Mutating a minibinder against a Hyphomicrobiales ABM domain-containing protein

Target sequence: MAIEEFFSIIDYIVDGPQTQEAVISAFADIQRQWVAPYPGYLSAQFLASADGTRVKCIVRWASEADFAHFEDVSDTKGRSEAIQQALRGLSCTAERRSFKLVRVVDPQTGPGAYQPDEACGLPRGNGRATS

Starting binder, 77 residues: QDGISVQATFYKDGTTRVRRYYVDDDDVGIEITEEFDEDGRIIRPRVTEDGDDDDDDDEDEEERILSLFYSLLARLV

Here is the predicted structure of the unmutated complex.
């Protein structure tokens, strides 16, 4: 029953690639130190936009109850002070939203999968290069 | 109950702007924006006139807002 996963997603807007890198580094440390030790934490992924102005952090939890337990028992003051300190001297807007995993579409394999060249040259073995 | 939308903007000089949005008991959308200095203290207009009636409620409200500020920042995970 993996479909009960809960996502905390933080969108950051930053003033350029240097701030993008700094925000990622700082918030990865915050996730590792202040969030990851709690039961049900699965991962945090940081995505950087190609134009250097946006970061998306995707925090996965096994359930919403696990996230709620984290919020209930964790050191809110210590975490907030760490966040404030990490962002001193940076220009950044951050917004967090909650999501539930409701649907997964897996890659298509087998007969319906995309076949880039069905008419490629006749193979002489399994290891032939595609055409 | 407290399903509020929160956005925090951090500036290079250390100030922070926190915008939050919620719907009150009358289904009216409420948006509150506060600004905090680099030490986490609320930024408010200066009192410059003799006889201004600022009272102790301003200090209590500032402490409540700072506590809320920290709780909102802590949610950025």
């Amino acid at each position: 029953m993996a479909i009960e996963e809960f996502f905390s997603i933080i969108d950051y807007i930053v003033d350029g690639p240097q701030t993008q890198e700094a925000v990622i580094s700082a918030f990865a440390d915050i996730q590792r130190q202040w969030v990851a030790p709690y039961p049900g934490y699965l991962s945090a992924q940081f995505l950087a936009s190609a134009d250097g102005t946006r970061v998306k952090c995707i925090v996965r939890w096994a359930s919403e109850a696990d996230f709620a337990h984290f919020e209930d028992v964790s050191d809110t003051k210590g975490r907030s002070e760490a966040i404030q300190q990490a962002l001193r001297g940076l220009s950044c807007t951050a917004e967090r939203r909650s999501f539930k995993l409701v649907r997964v579409v897996d890659p298509q394999t087998g007969p319906g999968a995309y076949q880039p060249d069905e008419a490629c040259g006749l193979p002489r073995g399994n290891g032939r290069a595609t055409s | 109950q407290d399903g509020i939308s929160v956005q925090a903007t951090f500036y290079k000089d250390g100030t922070t702007r926190v915008r939050r949005y919620y719907v009150d008991d009358d289904d009216v959308g409420i948006e509150i924006t506060e600004e905090f200095d680099e030490d986490g203290r609320i930024i408010r207009p200066r009192v410059t006139e003799d006889g201004d009636d600022d009272d102790d409620d301003d200090e209590d409200e500032e402490e409540r807002i700072l506590s809320l500020f920290y709780s909102l920042l802590a949610r950025l995970v």

The site on the ABM domain-containing protein included a strand, Cys92 to Arg97, and a helix running through Thr76 to Leu87. The binder's first strand paired with the target strand through the backbones of binder Ala8 and Phe10. Its helix laid Tyr70, Leu73 and Ala74 against the target helix, and its terminal Val77 reached target Val35, Phe70 and Arg79. All structures were computed, as was each verdict on whether a mutation helped, hurt or spared binding; nothing was measured.

Step 1 made F10I and G40E in the starting sequence, the initial working design. Predicted binding was reduced. Binder Phe10 had rested against target Leu87, while Gly40 only grazed target Gln84. The variant could not be placed reliably on the target, so the loss of aromatic packing was only a possible cause.

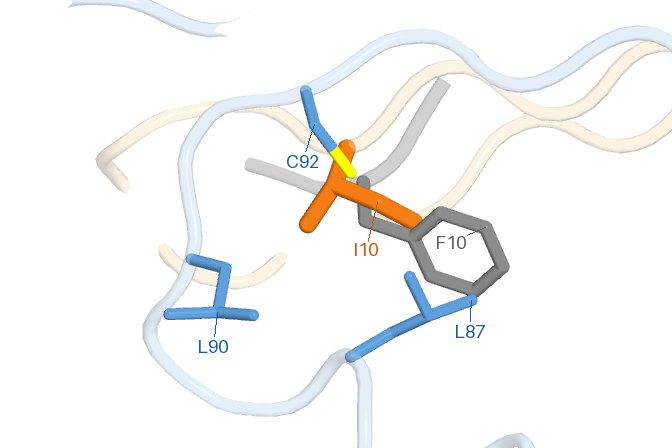
F10I beside target Leu87, Leu90 and Cys92, with the old side chain gray, the new one orange and target residues blue. Each close-up shows one of several predicted models, with close polar atoms joined by dashes; the description keeps to bonds found in a majority of the models.

Step 2, E38K with A74L, reduced predicted binding. Reversing the charge of binder Glu38 removed its salt bridge to target Arg88, and the lysine made a backbone hydrogen bond to target Gln84. Binder Leu74 still lay against the target helix but lacked alanine's backbone hydrogen bond to target Arg79. Either loss could have mattered.

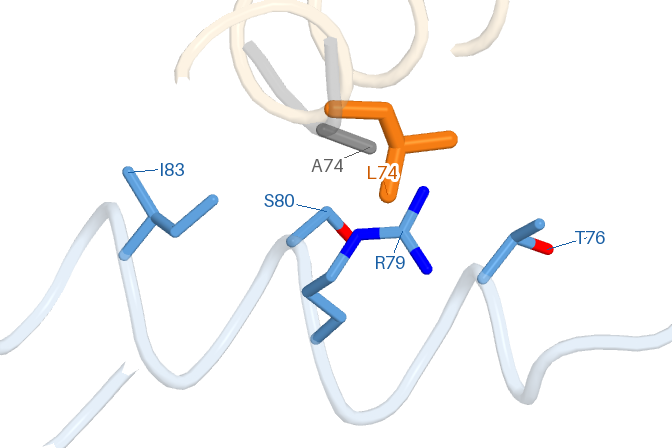
A74L with target Thr76, Arg79, Ser80 and Ile83.

Step 3 combined Y70S and V77E, and predicted binding was reduced. Binder Tyr70 had packed against target Ser80, which the short serine hardly reached. Binder Glu77 kept valine's neighbours and added a salt bridge to target Arg79 and a backbone hydrogen bond to target Ser8. These gains may have been outweighed by the missing ring, or by placing a charge against the nonpolar target Val35 and Phe70.

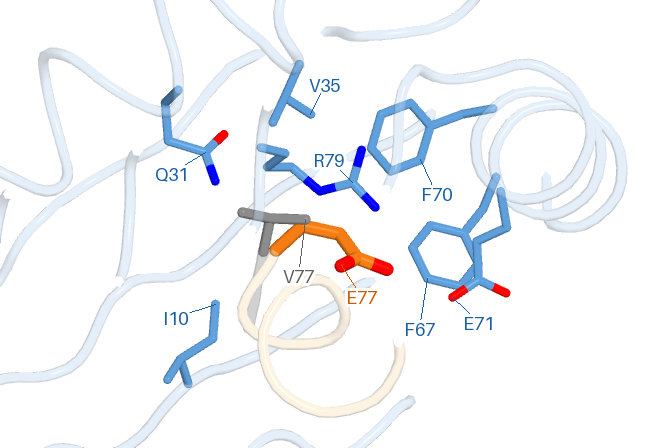
V77E among target residues including Val35, Phe70 and Arg79.

With F10Y and L76W in step 4, predicted binding was greatly reduced. Binder Phe10 and Leu76 had made hydrophobic contacts with target Leu87 and Ala94, respectively. Both replacements were larger and may not have fitted, but the modelled complex was too uncertain to show this.

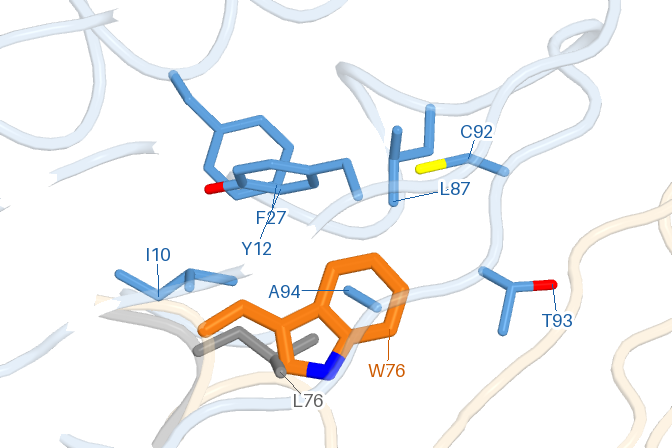
L76W with target residues including Ile10, Tyr12, Phe27 and Ala94.

Step 5 introduced A74H and V77Y, which reduced predicted binding. Binder Ala74 had sat close to target Thr76 and Ser80, and binder Val77 against target Val35 and Phe70. Rings might have crowded either spot, though no dependable binding geometry emerged.

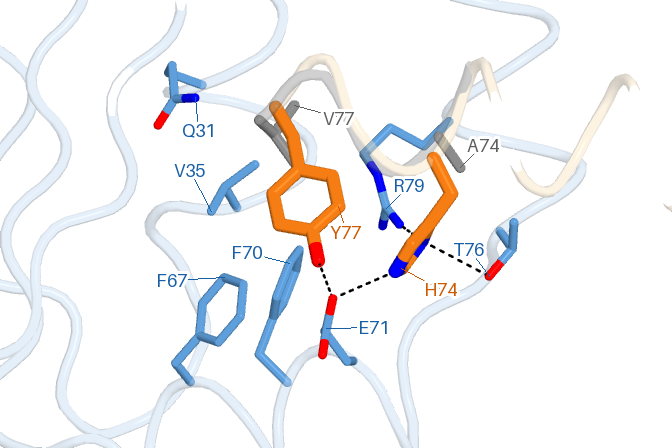
V77Y and A74H near target Val35, Phe70, Thr76 and Arg79.

For Y70K and L73F, in step 6, predicted binding was reduced. Both original side chains had covered target Ser80, with binder Leu73 also reaching target Gln84. The variant's position was uncertain, and the effects of the new charge and the new ring could not be separated.

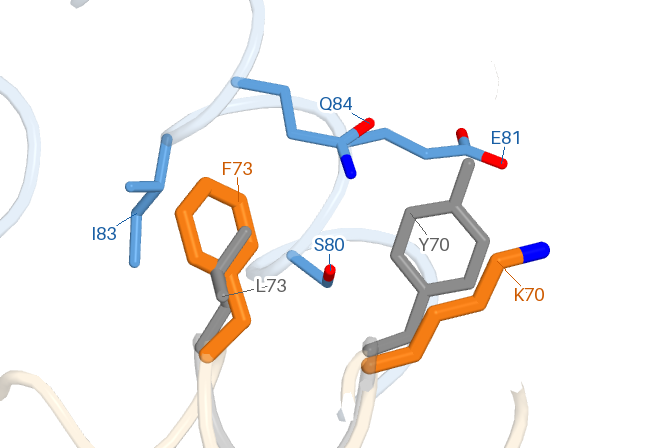
L73F and Y70K opposite target Ser80, Glu81, Ile83 and Gln84.

Step 7, V6F with Y70M, left predicted binding essentially unchanged. Binder Phe6 skimmed the target strand as lightly as valine had. Binder Met70 kept the contact with target Ser80 and added Glu81, suggesting that a long nonpolar chain could stand in for the ring. Neither mutation was kept.

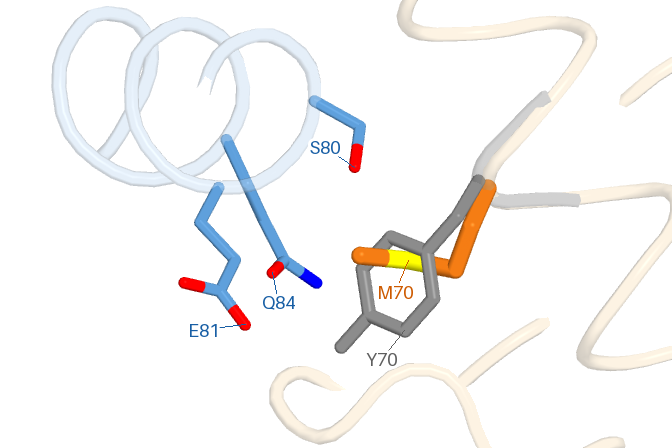
Y70M with target Ser80, Glu81 and Gln84.

Step 8 paired L73N with L76R, and predicted binding was sharply reduced. Two binder leucines, one on the target helix and one on target Ala94, had given way to a polar and a charged residue. Lost hydrophobic packing was a plausible cause, although the new contacts could not be established.

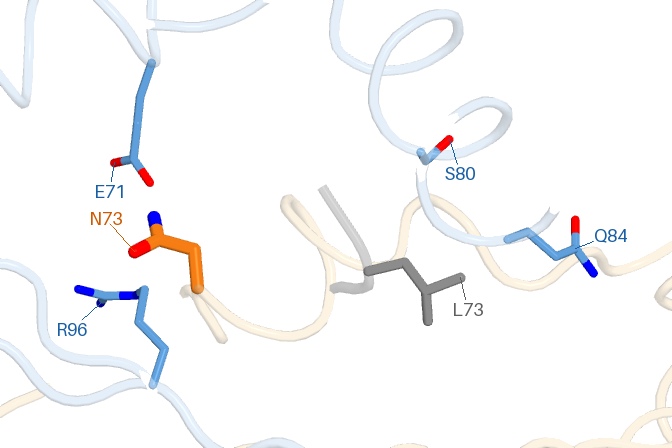
L73N, with the variant laid onto the earlier design's pose, near target Glu71, Ser80, Gln84 and Arg96.

In step 9, F10Y and V77Y together greatly reduced predicted binding. Each put a hydroxyl-bearing ring where a purely nonpolar side chain had met the target, at its Leu87 and its Val35 and Phe70 patch. The model gave no trustworthy arrangement to show which cost more.

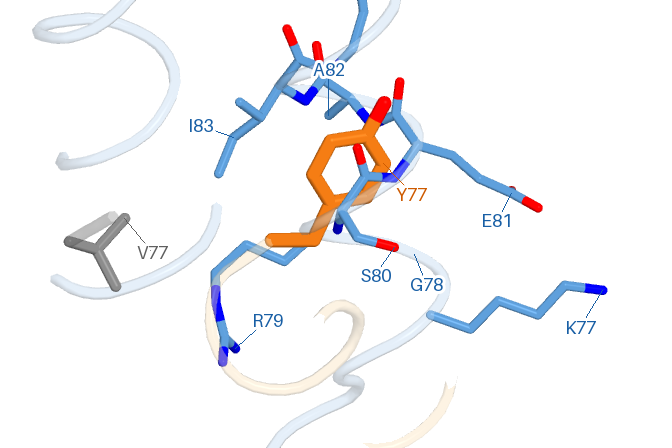
V77Y, with the variant overlaid on the earlier design's pose, alongside target Lys77 through Gln84.

Step 10 tested T9I alone. Predicted binding was reduced. Binder Thr9 had both touched and hydrogen-bonded to target Thr93. Isoleucine keeps threonine's branching but has no hydroxyl, so that bond probably mattered, though the variant's placement was unresolved. The starting sequence remained the working design.

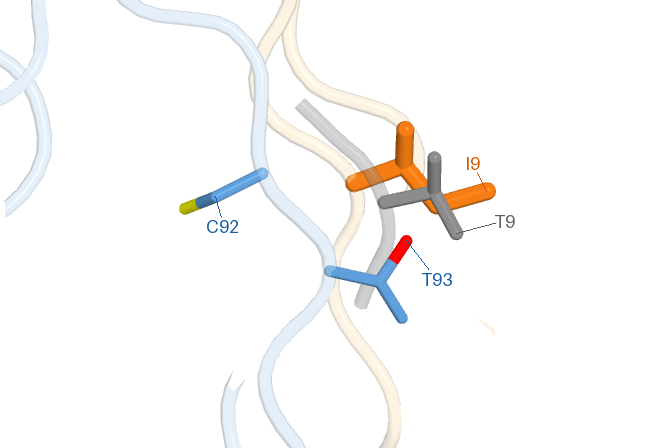
T9I next to target Cys92 and Thr93.

Step 11 made Y11R and R75S, and predicted binding improved. Binder Arg75 had held its positive charge close to target Arg96. Serine kept the backbone hydrogen bond to that residue without the charge, and binder Ala74 gained packing against target Arg79. Binder residue 11 had little target contact before or after. Relief of repulsion seemed the likeliest reason, but neither mutation was tested alone. Both entered the working design.

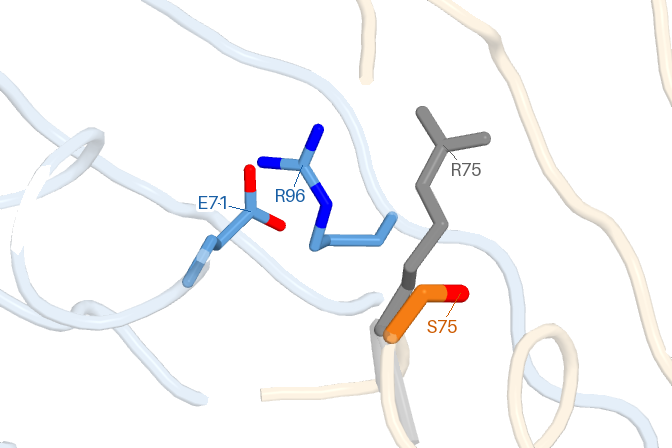
R75S with target Glu71 and Arg96.

A74V and L76Y followed in step 12, greatly reducing predicted binding. Binder Val74 retained only target Thr76, losing alanine's packing against Arg79 and Ser80 and its backbone hydrogen bond. Binder Tyr76 gave up target Ala94 for glancing contacts with target Ile10, Tyr12, Ile83 and Arg96. The extra bulk may have kept the end of the binder from seating.

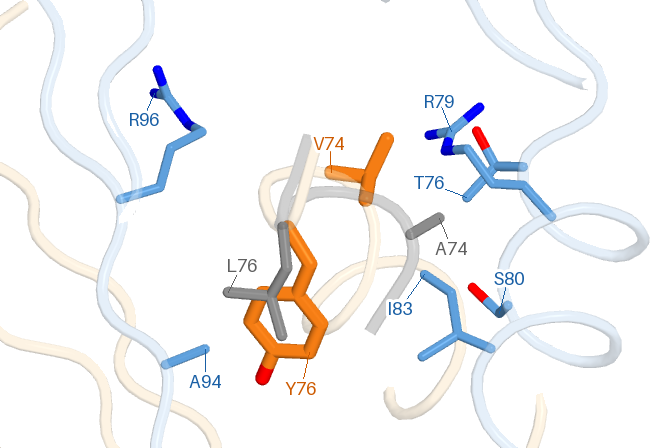
L76Y and A74V among target residues including Thr76, Arg79, Ser80 and Ala94.

Under F10Y and A74T, step 13, predicted binding was reduced. Binder Tyr10 kept phenylalanine's contacts, adding target Ile83 and a backbone hydrogen bond to target Ser91. However, binder Thr74 held only target Thr76, and binder Lys12 lost its salt bridge to target Asp15. Threonine and valine had shed the same contacts, suggesting little room at binder position 74.

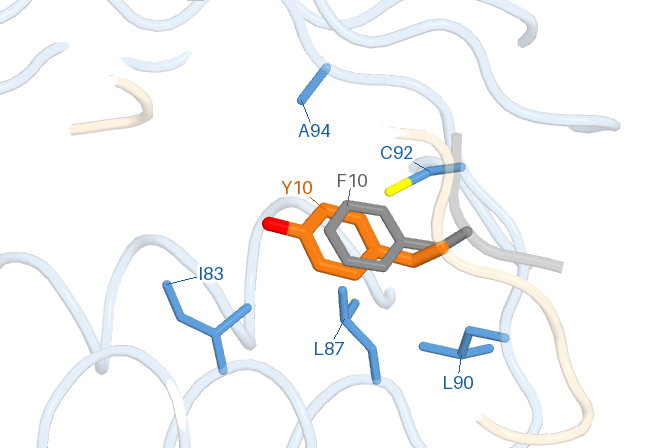
F10Y with target Ile83, Leu87, Leu90, Cys92 and Ala94.

Step 14, the single mutation L73I, improved predicted binding. In the working design, binder Leu73 lay against target Ser80; isoleucine kept that contact and also reached target Ile83. Binder Phe69 settled against target Gln84, while binder Glu38 lost a backbone hydrogen bond to it. Moving the branch point apparently gave a better hydrophobic fit at the same size. The mutation was carried forward.

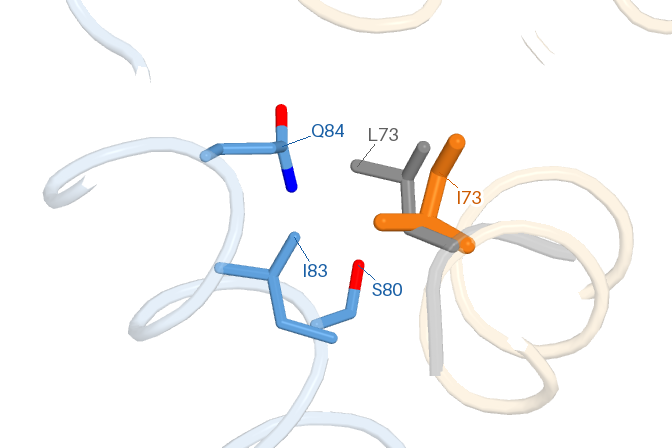
L73I facing target Ser80, Ile83 and Gln84.

Step 15 brought S5T and T16I, and predicted binding improved. Binder Ser5 had hydrogen-bonded to target Glu95, whereas threonine packed against it. Position 16, in the binder's second strand, had no consistent target contact in either form. The contacts did not clearly explain the gain, though both new residues suit β-strands and may have steadied the binder's sheet. Both joined the working design.

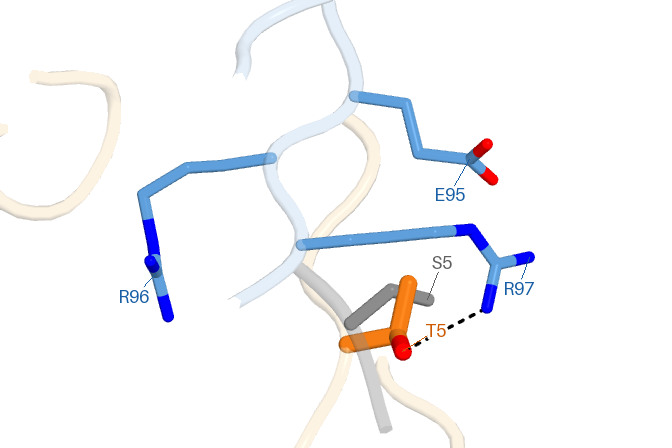
S5T beside target Glu95, Arg96 and Arg97.

With V6S and S71A in step 16, predicted binding was greatly reduced. Binder residue 6 by now paired its backbone with target Arg96, and serine preserved that bond. Binder residue 71 only brushed target Thr76 either way, and binder Ile16 and Ile73 even gained contact with target Gln84. The contacts left the drop unexplained.

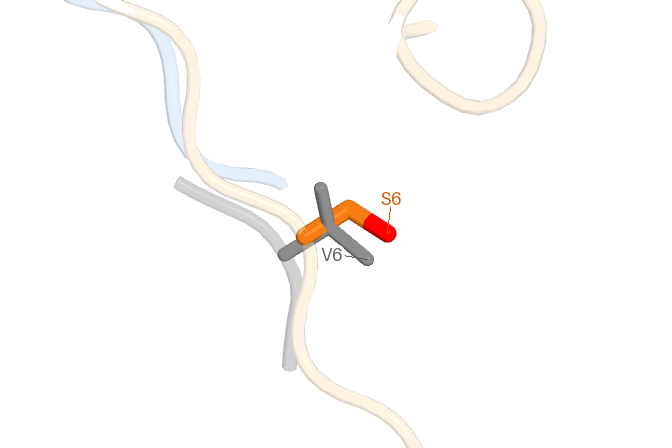
V6S, with no target residue close enough to be drawn.

Step 17 applied V6S by itself, which reduced predicted binding. The backbone bond to target Arg96 again survived, and the same contacts with target Gln84 appeared. Valine may have supported the binder's own strand, a role that the hydrophobic phenylalanine of step 7 could also have filled. The drop was smaller than in step 16, implying that S71A had added to the loss there.

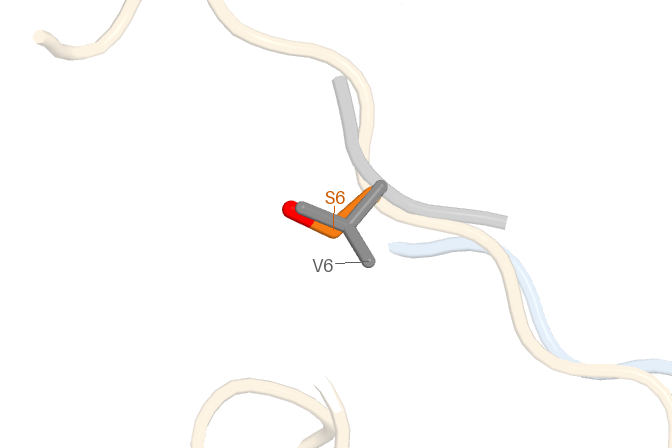
V6S in close-up, without any target residue near enough to show.

The best design was the one from step 15, carrying S5T, Y11R, T16I, L73I and R75S. Its predicted binding was greatly improved over the start, and its interface was modelled with confidence.

Final binder: QDGITVQATFRKDGTIRVRRYYVDDDDVGIEITEEFDEDGRIIRPRVTEDGDDDDDDDEDEEERILSLFYSLIASLV

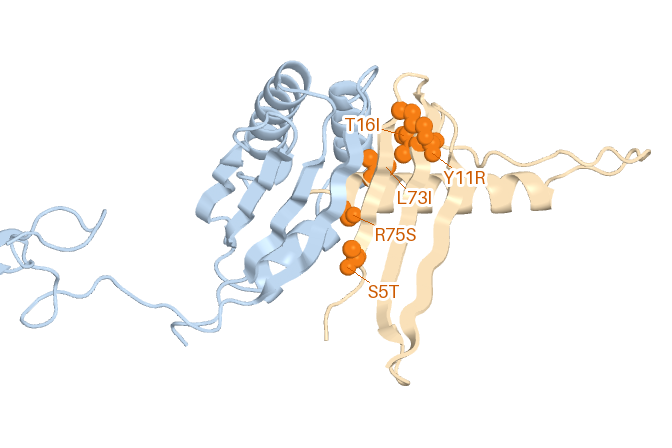
The whole final complex, with the target pale blue, the binder pale orange and side chains that differ from the start as orange spheres.

The predictions favored a binder strand pairing through the backbones of positions 6, 8 and 10 with target Arg96, Ala94 and Cys92. Along it they preferred a hydrophobic residue at 6 and threonine at 9, hydrogen-bonded to target Thr93. The best design also kept Phe10 against target Leu87 and Lys12 bridged to target Asp15, and gained from the strand-forming pair Thr5 and Ile16. On the binder's helix and tail, the favored set was a large, mostly nonpolar residue at 70, isoleucine at 73 reaching target Ile83, alanine at 74, an uncharged residue at 75 beside target Arg96, and aliphatic Leu76 and Val77.

The predictions argued against removing the hydroxyl at binder position 9 or placing serine at 6. On the less direct evidence of paired mutations, they also disfavored replacing binder Phe10, enlarging Ala74, holding a positive charge at 75, and putting rings or charges at 76 and 77.